Biochemist: A proline lodged among helical residues marks this site on our target, the bacterial small ribosomal subunit protein bS20. The binder is a nanobody, numbered sequentially along its chain.

Target: MAHHKSAIKRIRTSEAARLRNRNNRSRMKTALKKWRDLIEEGKLEEAKLAFPKLMSHIMSLPAKGTLKKQTASRKISRLAVELQKAFASAQSQPTA

Starting nanobody: EVQLVESGGGLVQAGGSLRLSCVASGIISNLDHMAWYRQPPGNERDWVATIILVFTFYADSVKGRFTVSRDNAKNTLYLQMNSLEPEDTATYYCWDMERDIWGQGTLVTVSS

The two are predicted to dock like this:
């Protein structure tokens, strides 16, 4: 039994999901920039401590339709490489 | 084609230790992006630990007690579980994050 009100409710839910995905993508870009800023500022331990929350955020996006699961996994892999290279560079220039 | 097989589960007393293994078979190039999850009876899968390149990360509930590691030469992922508690009772799964492949799981039961 299809009702006009049921169809309207689904349309509103779909529009809310699209807005939420746009906001999620923007929040992800902001979180990525803040994380990369930590690396550029040499705050490598802070970047490492923040990485699990960043991973959790990125891995939640496929269920929300914002990213494909394999795309999220590759993004995390590239970020881990960035962090690893930053630690390696700091190790070659230690003052303590 | 690529399969993950967990082993090492079993019955253990509270305070005991177990080491789980996850062997990757088939055509595989590395275990660079791997994770452990667990599913307690009647509940959903919960994250336990992740190993990505040289970094390891742990859920708060297992920090200091569990250690994830891998041996790429043997295509094996390990989870060393120490100071086990009854709350650790679950089926443990390994996950290849890059290929999105799960193992079938190995049951760990911790009795008090």
């Amino acid at each position: 039994m299809a009702h006009h009100k049921s169809a309207i409710k689904r349309i509103r839910t779909s529009e809310a999901a699209r807005l939420r995905n746009r906001n999620n993508r923007s929040r992800m870009k902001t979180a990525l920039k803040k994380w990369r800023d930590l690396i550029e500022e040499g705050k490598l331990e802070e970047a490492k401590l923040a990485f699990p929350k960043l991973m959790s955020h990125i891995m939640s996006l496929p269920a929300k339709g914002t990213l494909k699961k394999q795309t999220a996994s590759r993004k995390i892999s590239r970020l881990a490489v960035e962090l690893q290279k930053a630690f390696a560079s700091a190790q070659s220039q230690p003052t303590a | 084609e690529v399969q993950l097989v967990e082993s090492g589960g079993g019955l253990v007393q509270a305070g005991g230790s177990l080491r789980l293994s996850c062997v990757a078979s088939g055509i595989i190039s590395n275990l660079d992006h791997m994770a452990w999850y667990r599913q307690p009876p009647g509940n959903e899968r919960d994250w336990v630990a992740t190993i990505i390149l040289v970094f390891t990360f742990y859920a708060d509930s297992v920090k200091g007690r569990f250690t994830v590691s891998r041996d790429n030469a043997k295509n094996t992922l390990y989870l060393q579980m120490n100071s086990l508690e009854p709350e650790d009772t679950a089926t443990y799964y390994c996950w290849d994050m890059e290929r999105d492949i799960w193992g079938q799981g190995t049951l760990v039961t911790v009795s008090s």

Structural biologist: Every structure and binding shift here is computed, not measured. Each mutant is compared with the parent, the best design so far.

Biochemist: Do Leu53 to Ile and Arg99 to Tyr together push the nanobody's affinity up or down?

Structural biologist: Down, by prediction. Leu53, in CDR2, rests against the target's Val81, while Arg99, in CDR3, has no lasting partner. The mutant cannot be placed reliably, and either change could be responsible.

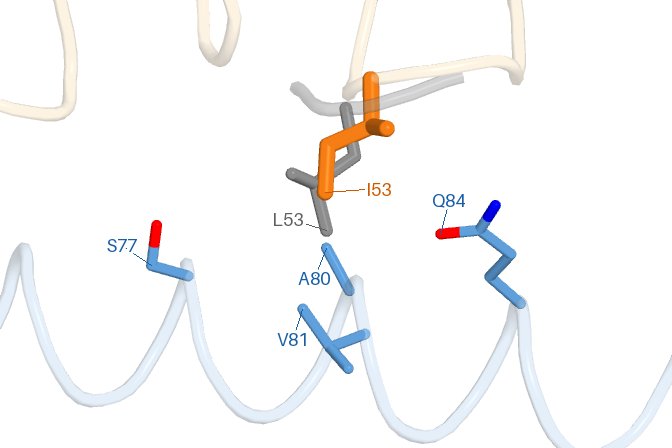
Leu53 to Ile near the target's Ser77, Ala80, Val81 and Gln84, with the old side chain gray, the new one orange and target residues blue. Here and below, any dashes link polar atoms that lie close in one sampled model; the text counts only contacts that most of the models share.

Biochemist: Might Phe55 to Leu with Phe57 to Tyr bind more poorly?

Structural biologist: Yes, poorer binding is expected. In CDR2, Phe55 lies against the target's Lys48, Leu83, Gln84 and Phe87, and Phe57 covers its Phe51, Pro52 and Met55. Losing one ring and adding a hydroxyl to the other may spoil this largely greasy fit, though the mutant's placement is uncertain.

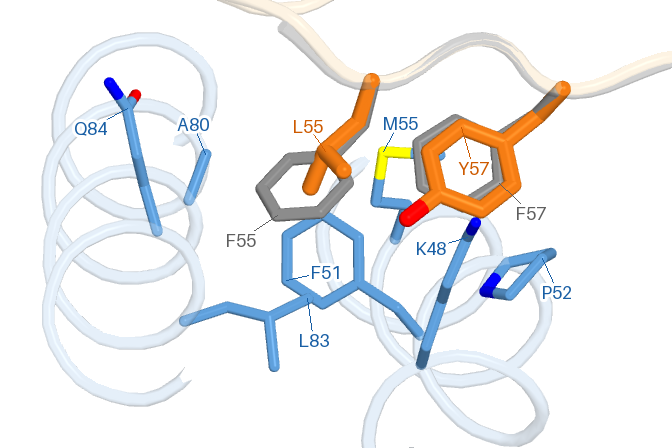
Phe55 to Leu and Phe57 to Tyr, overlaid on the parent's pose, near the target's Phe51, Met55 and Leu83.

Biochemist: Before I order Leu53 to Ile with Phe55 to Asn, does that hurt binding?

Structural biologist: Yes, predicted binding suffers, and no dependable arrangement emerges. Small, polar asparagine seems a poor substitute beside the target's Leu83 and Phe87, but isoleucine may also disturb the contact with its Val81.

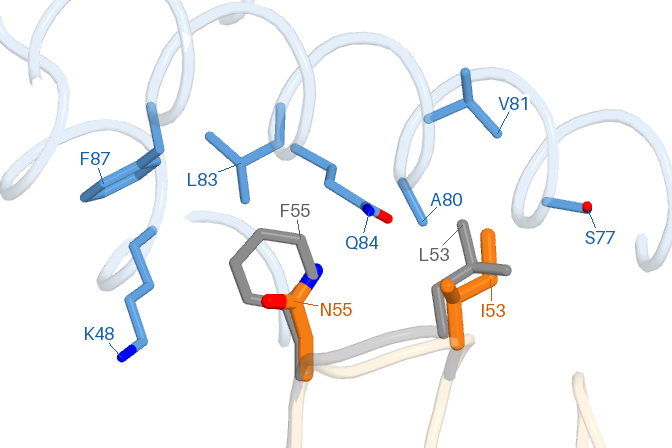
Leu53 to Ile and Phe55 to Asn, overlaid on the parent's pose, near the target's Val81, Leu83 and Phe87.

Biochemist: Which way does Met97 to Gln move affinity?

Structural biologist: Sharply up in the model, so this becomes the parent. Both versions of this CDR3 residue hydrogen-bond through their backbone to the target's Ser73, so the contacts don't explain the gain. An amide may simply suit the nearby serines better.

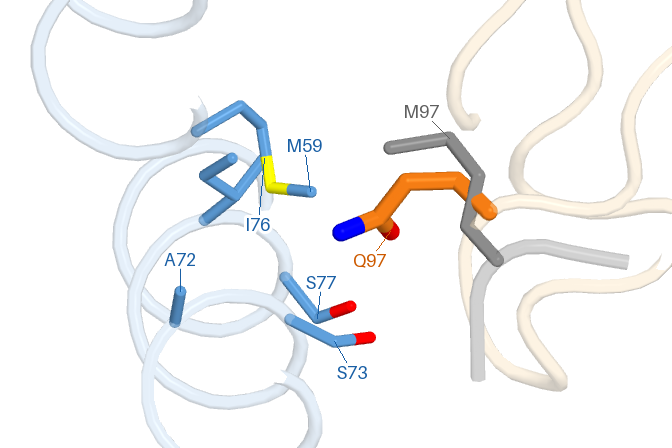
Met97 to Gln near the target's Ser73, Ile76 and Ser77.

Biochemist: Should His33 to Asp bind more poorly?

Structural biologist: Yes, it is expected to. In this parent, His33 of CDR1 only grazes the target's Ser77, whereas aspartate hydrogen-bonds to it. Perhaps that bond doesn't repay the cost of stripping water from a charged group.

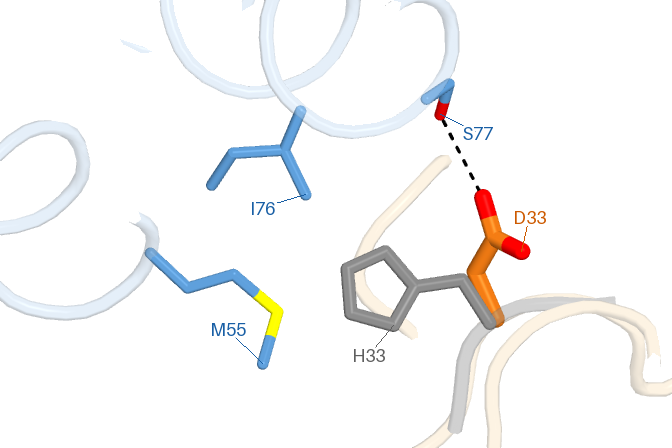
His33 to Asp near the target's Met55, Ile76 and Ser77.

Biochemist: Does Phe55 to Gln hurt binding?

Structural biologist: Yes, predicted binding suffers badly, with no trustworthy placement. A flexible amide probably cannot replace the broad, nonpolar face that the ring offers the target's Leu83 and Phe87.

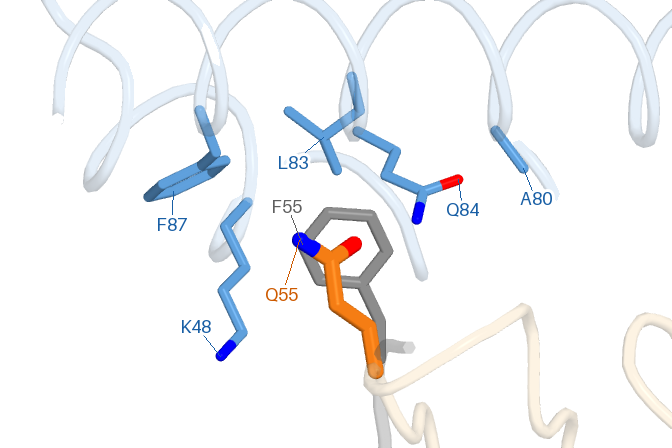
Phe55 to Gln near the target's Lys48, Leu83, Gln84 and Phe87.

Biochemist: What's your opinion of Ile52 to Val, up or down?

Structural biologist: Far down, as modelled. Ile52, in CDR2, sits against the target's Ala80, and with valine the complex becomes uncertain. Alanine protrudes so little that the binder may need isoleucine's extra carbon to reach it.

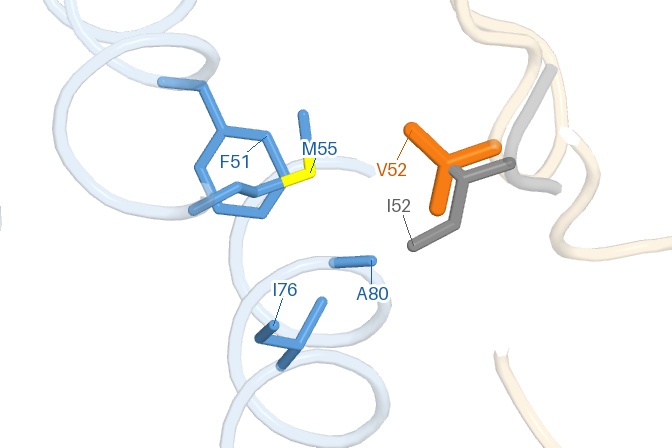
Ile52 to Val near the target's Phe51, Ile76 and Ala80.

Biochemist: Might Gln97 to Ile bind more poorly?

Structural biologist: Yes, much poorer binding is expected. Glutamine's backbone bonds to the target's Ser73, while the mutant finds no convincing position. A nonpolar side chain branching close to the backbone may be awkward here.

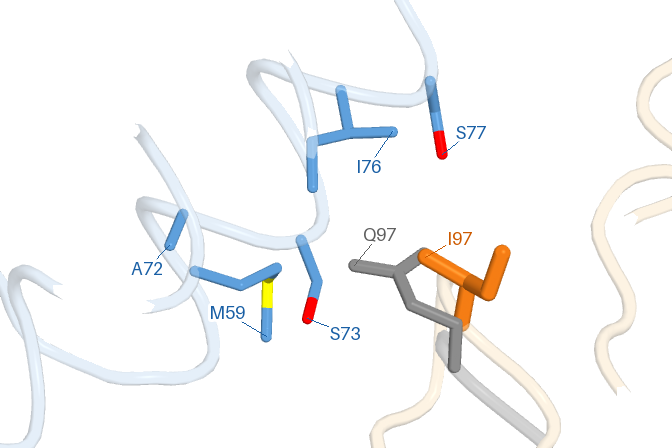
Gln97 to Ile near the target's Ser73, Ile76 and Ser77.

Biochemist: Before Asn30 to Ser with Gln97 to Arg goes on the order sheet, does it hurt?

Structural biologist: No, it is predicted to help, and both changes enter the parent. Where glutamine offers a backbone bond, arginine hydrogen-bonds to the target's Ser73, including its backbone, and to Ser77, while lying against Ile76. Position 30, in CDR1, has no consistent contact either way. Arginine is the likelier contributor, but no mutant separates the two.

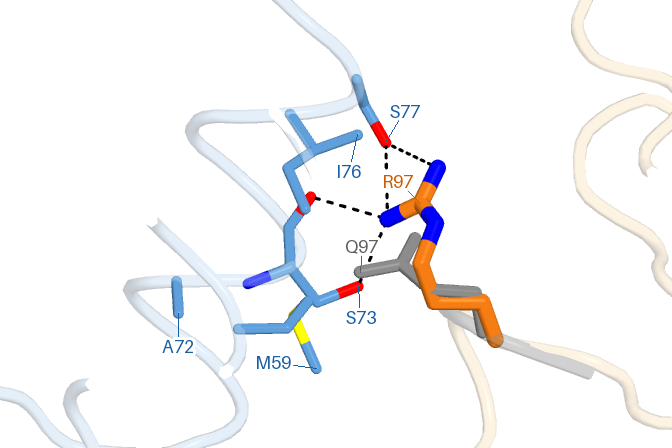
Gln97 to Arg near the target's Ser73, Ile76 and Ser77.

Biochemist: Does Phe55 to Glu send affinity up or down?

Structural biologist: Steeply down in the prediction, with no credible docking. The target's Lys48 might seem to invite an acid, but the ring also meets its Leu83 and Phe87, where a charge is presumably unwelcome.

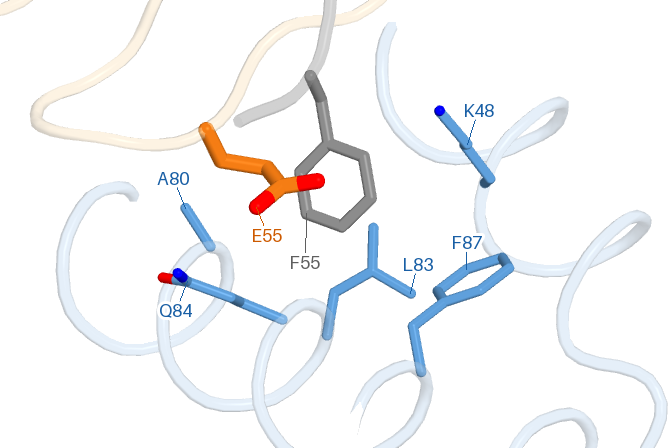
Phe55 to Glu near the target's Lys48, Leu83 and Phe87.

Biochemist: Would you expect poorer binding from Leu53 to Met?

Structural biologist: Yes, I'd expect much poorer binding. Leucine now touches the target's Ala80, Val81 and Gln84. Methionine loses Val81, and the binder's Arg97 also loses its bond to the target's Ser77. Leucine's shape may help seat the wider interface.

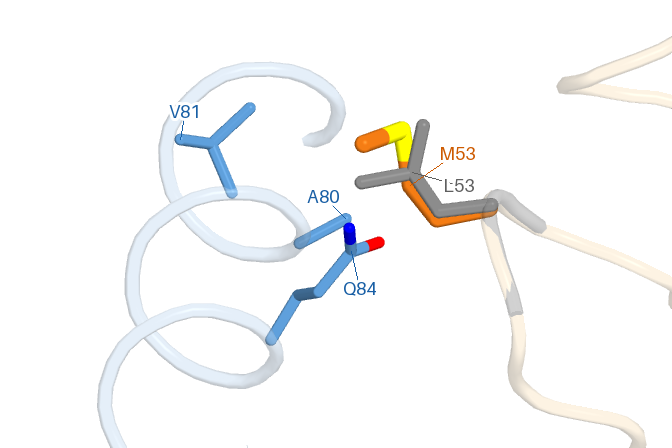
Leu53 to Met near the target's Ala80, Val81 and Gln84.

Biochemist: Does Ile52 to Thr with Phe57 to Gly harm binding?

Structural biologist: Yes, severely in the model, leaving the arrangement unresolved. In this parent, Ile52 meets the target's Phe51 and Ala80, and Phe57 meets its Lys48, Phe51, Pro52 and Met55. Both changes remove nonpolar bulk, probably leaving that patch uncovered.

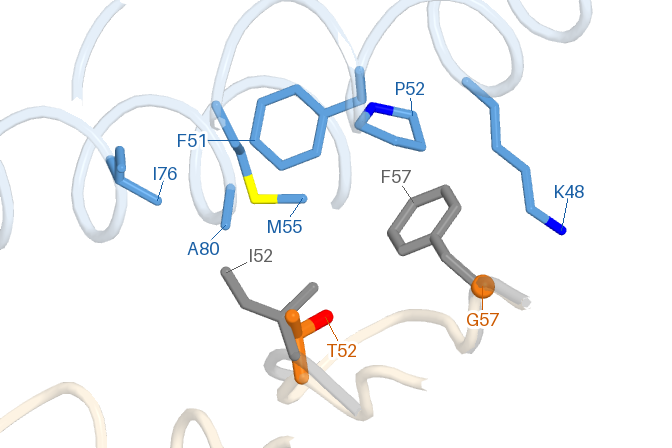
Ile52 to Thr and Phe57 to Gly, overlaid on the parent's pose, near the target's Phe51, Pro52, Met55 and Ala80.

Biochemist: And Asp100 to Asn, up or down?

Structural biologist: Down, by computation. Asp100, in CDR3, forms a salt bridge with the target's Lys69, which asparagine only brushes. The two side chains are nearly the same shape, so charge is probably what counts.

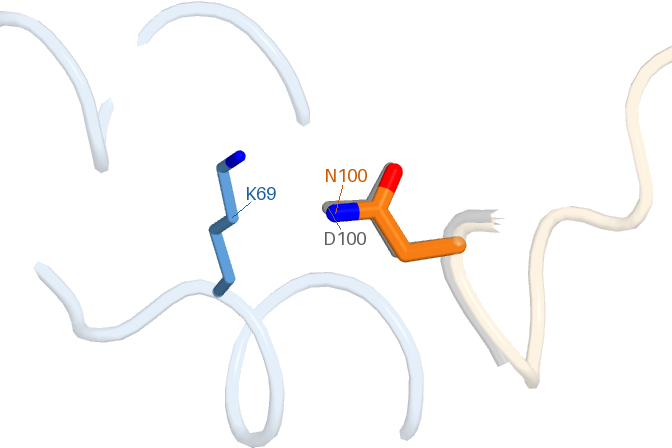
Asp100 to Asn near the target's Lys69.

Biochemist: Might Leu53 to Arg with Val54 to Gly bind more poorly?

Structural biologist: Yes, far poorer binding is expected, without a reliable placement. The binder's Val54 leans on the target's Gln84 and hydrogen-bonds to it through the backbone. Glycine could loosen that loop, while arginine brings charge toward the target's Ala80 and Val81.

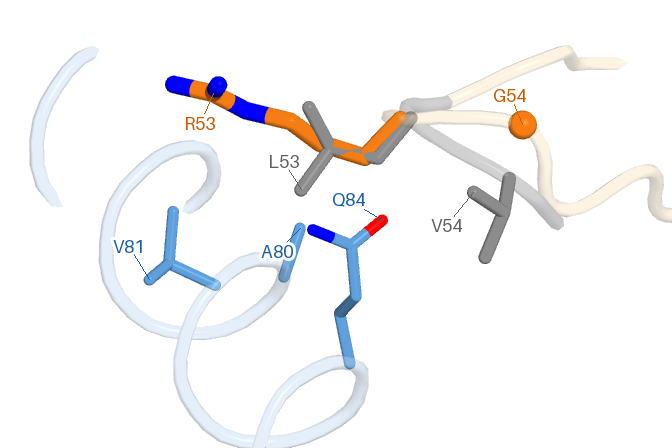
Leu53 to Arg and Val54 to Gly, overlaid on the parent's pose, near the target's Ala80, Val81 and Gln84.

Biochemist: If I order His33 to Met with Arg97 to Met, does binding suffer?

Structural biologist: Yes, greatly, according to the prediction. His33 rests on the target's Ser77, and Met33 adds contact with its Ile76. But Met97 merely skims the target's Met55, Met59 and Ser73. Losing arginine's hydrogen bonds is the likely cost, though the changes come together.

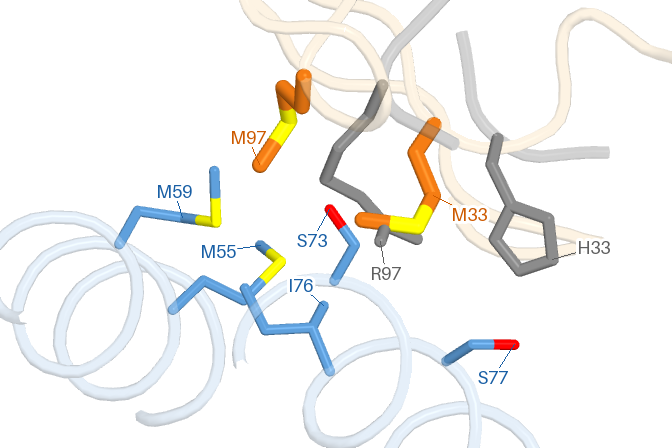
His33 to Met and Arg97 to Met near the target's Met59, Ser73, Ile76 and Ser77.

Biochemist: Where does Leu53 to Ile with Glu98 to Ser take affinity?

Structural biologist: A long way down, as modelled, and the geometry is uncertain. Glu98, in CDR3, hydrogen-bonds to the target's Ser77, which serine may be too short to reach. Every mutant carrying Ile53 fares worse, but always with a second change, so its own effect is unknown.

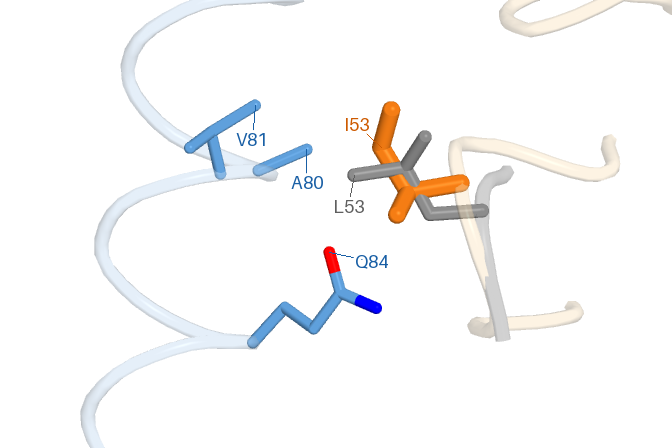
Leu53 to Ile near the target's Ala80, Val81 and Gln84.

Biochemist: Should Phe55 to Tyr with Arg97 to Asn bind more poorly?

Structural biologist: Yes, much poorer binding is expected, with no well-defined complex. Tyrosine adds a hydroxyl near the target's Leu83 and Phe87, and asparagine probably lacks the reach to span its Ser73 and Ser77. Either could matter.

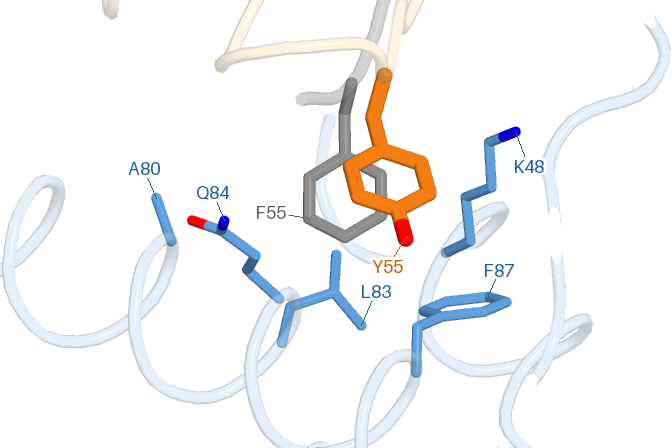
Phe55 to Tyr near the target's Lys48, Leu83, Gln84 and Phe87.

Biochemist: Which design comes out best overall?

Structural biologist: The one with Asn30 to Ser and Met97 to Arg, reached by way of glutamine. Its interface is confidently modelled, and its predicted binding is far better than the starting nanobody's.

Its sequence: EVQLVESGGGLVQAGGSLRLSCVASGIISSLDHMAWYRQPPGNERDWVATIILVFTFYADSVKGRFTVSRDNAKNTLYLQMNSLEPEDTATYYCWDRERDIWGQGTLVTVSS

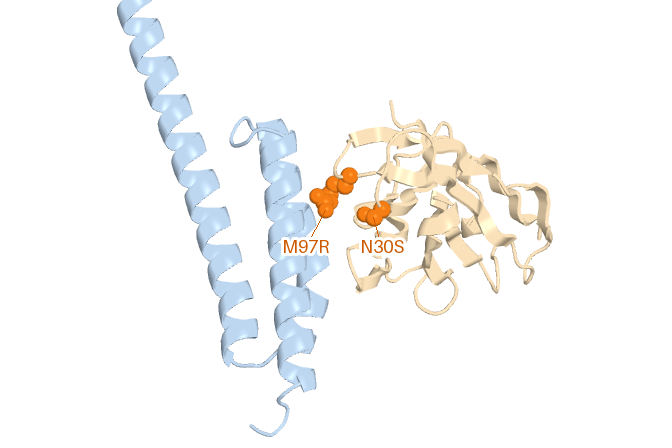
The final complex, with the target pale blue, the binder pale orange and the side chains that differ from the start as orange spheres.

Biochemist: So what does this target want from a binder?

Structural biologist: The predictions favor a closely fitted, nonpolar CDR2: Ile52 against the target's Ala80, Leu53 against its Val81, Val54 beside its Gln84, Phe55 on its Leu83 and Phe87, and Phe57 over its Phe51, Pro52 and Met55. Avoid shortening the binder's Ile52, straightening Leu53 into methionine, or putting an amide or acid at 55.

In CDR3, they favor a long, polar side chain at 97, with arginine reaching the target's Ser73 and Ser77, and a negative charge at 100 facing its Lys69. The binder's Glu98 and His33 also meet that Ser77, and its Trp95, never varied, rests on the target's Met59. Avoid nonpolar side chains at 97 and aspartate at 33, where even a new hydrogen bond comes with weaker predicted binding.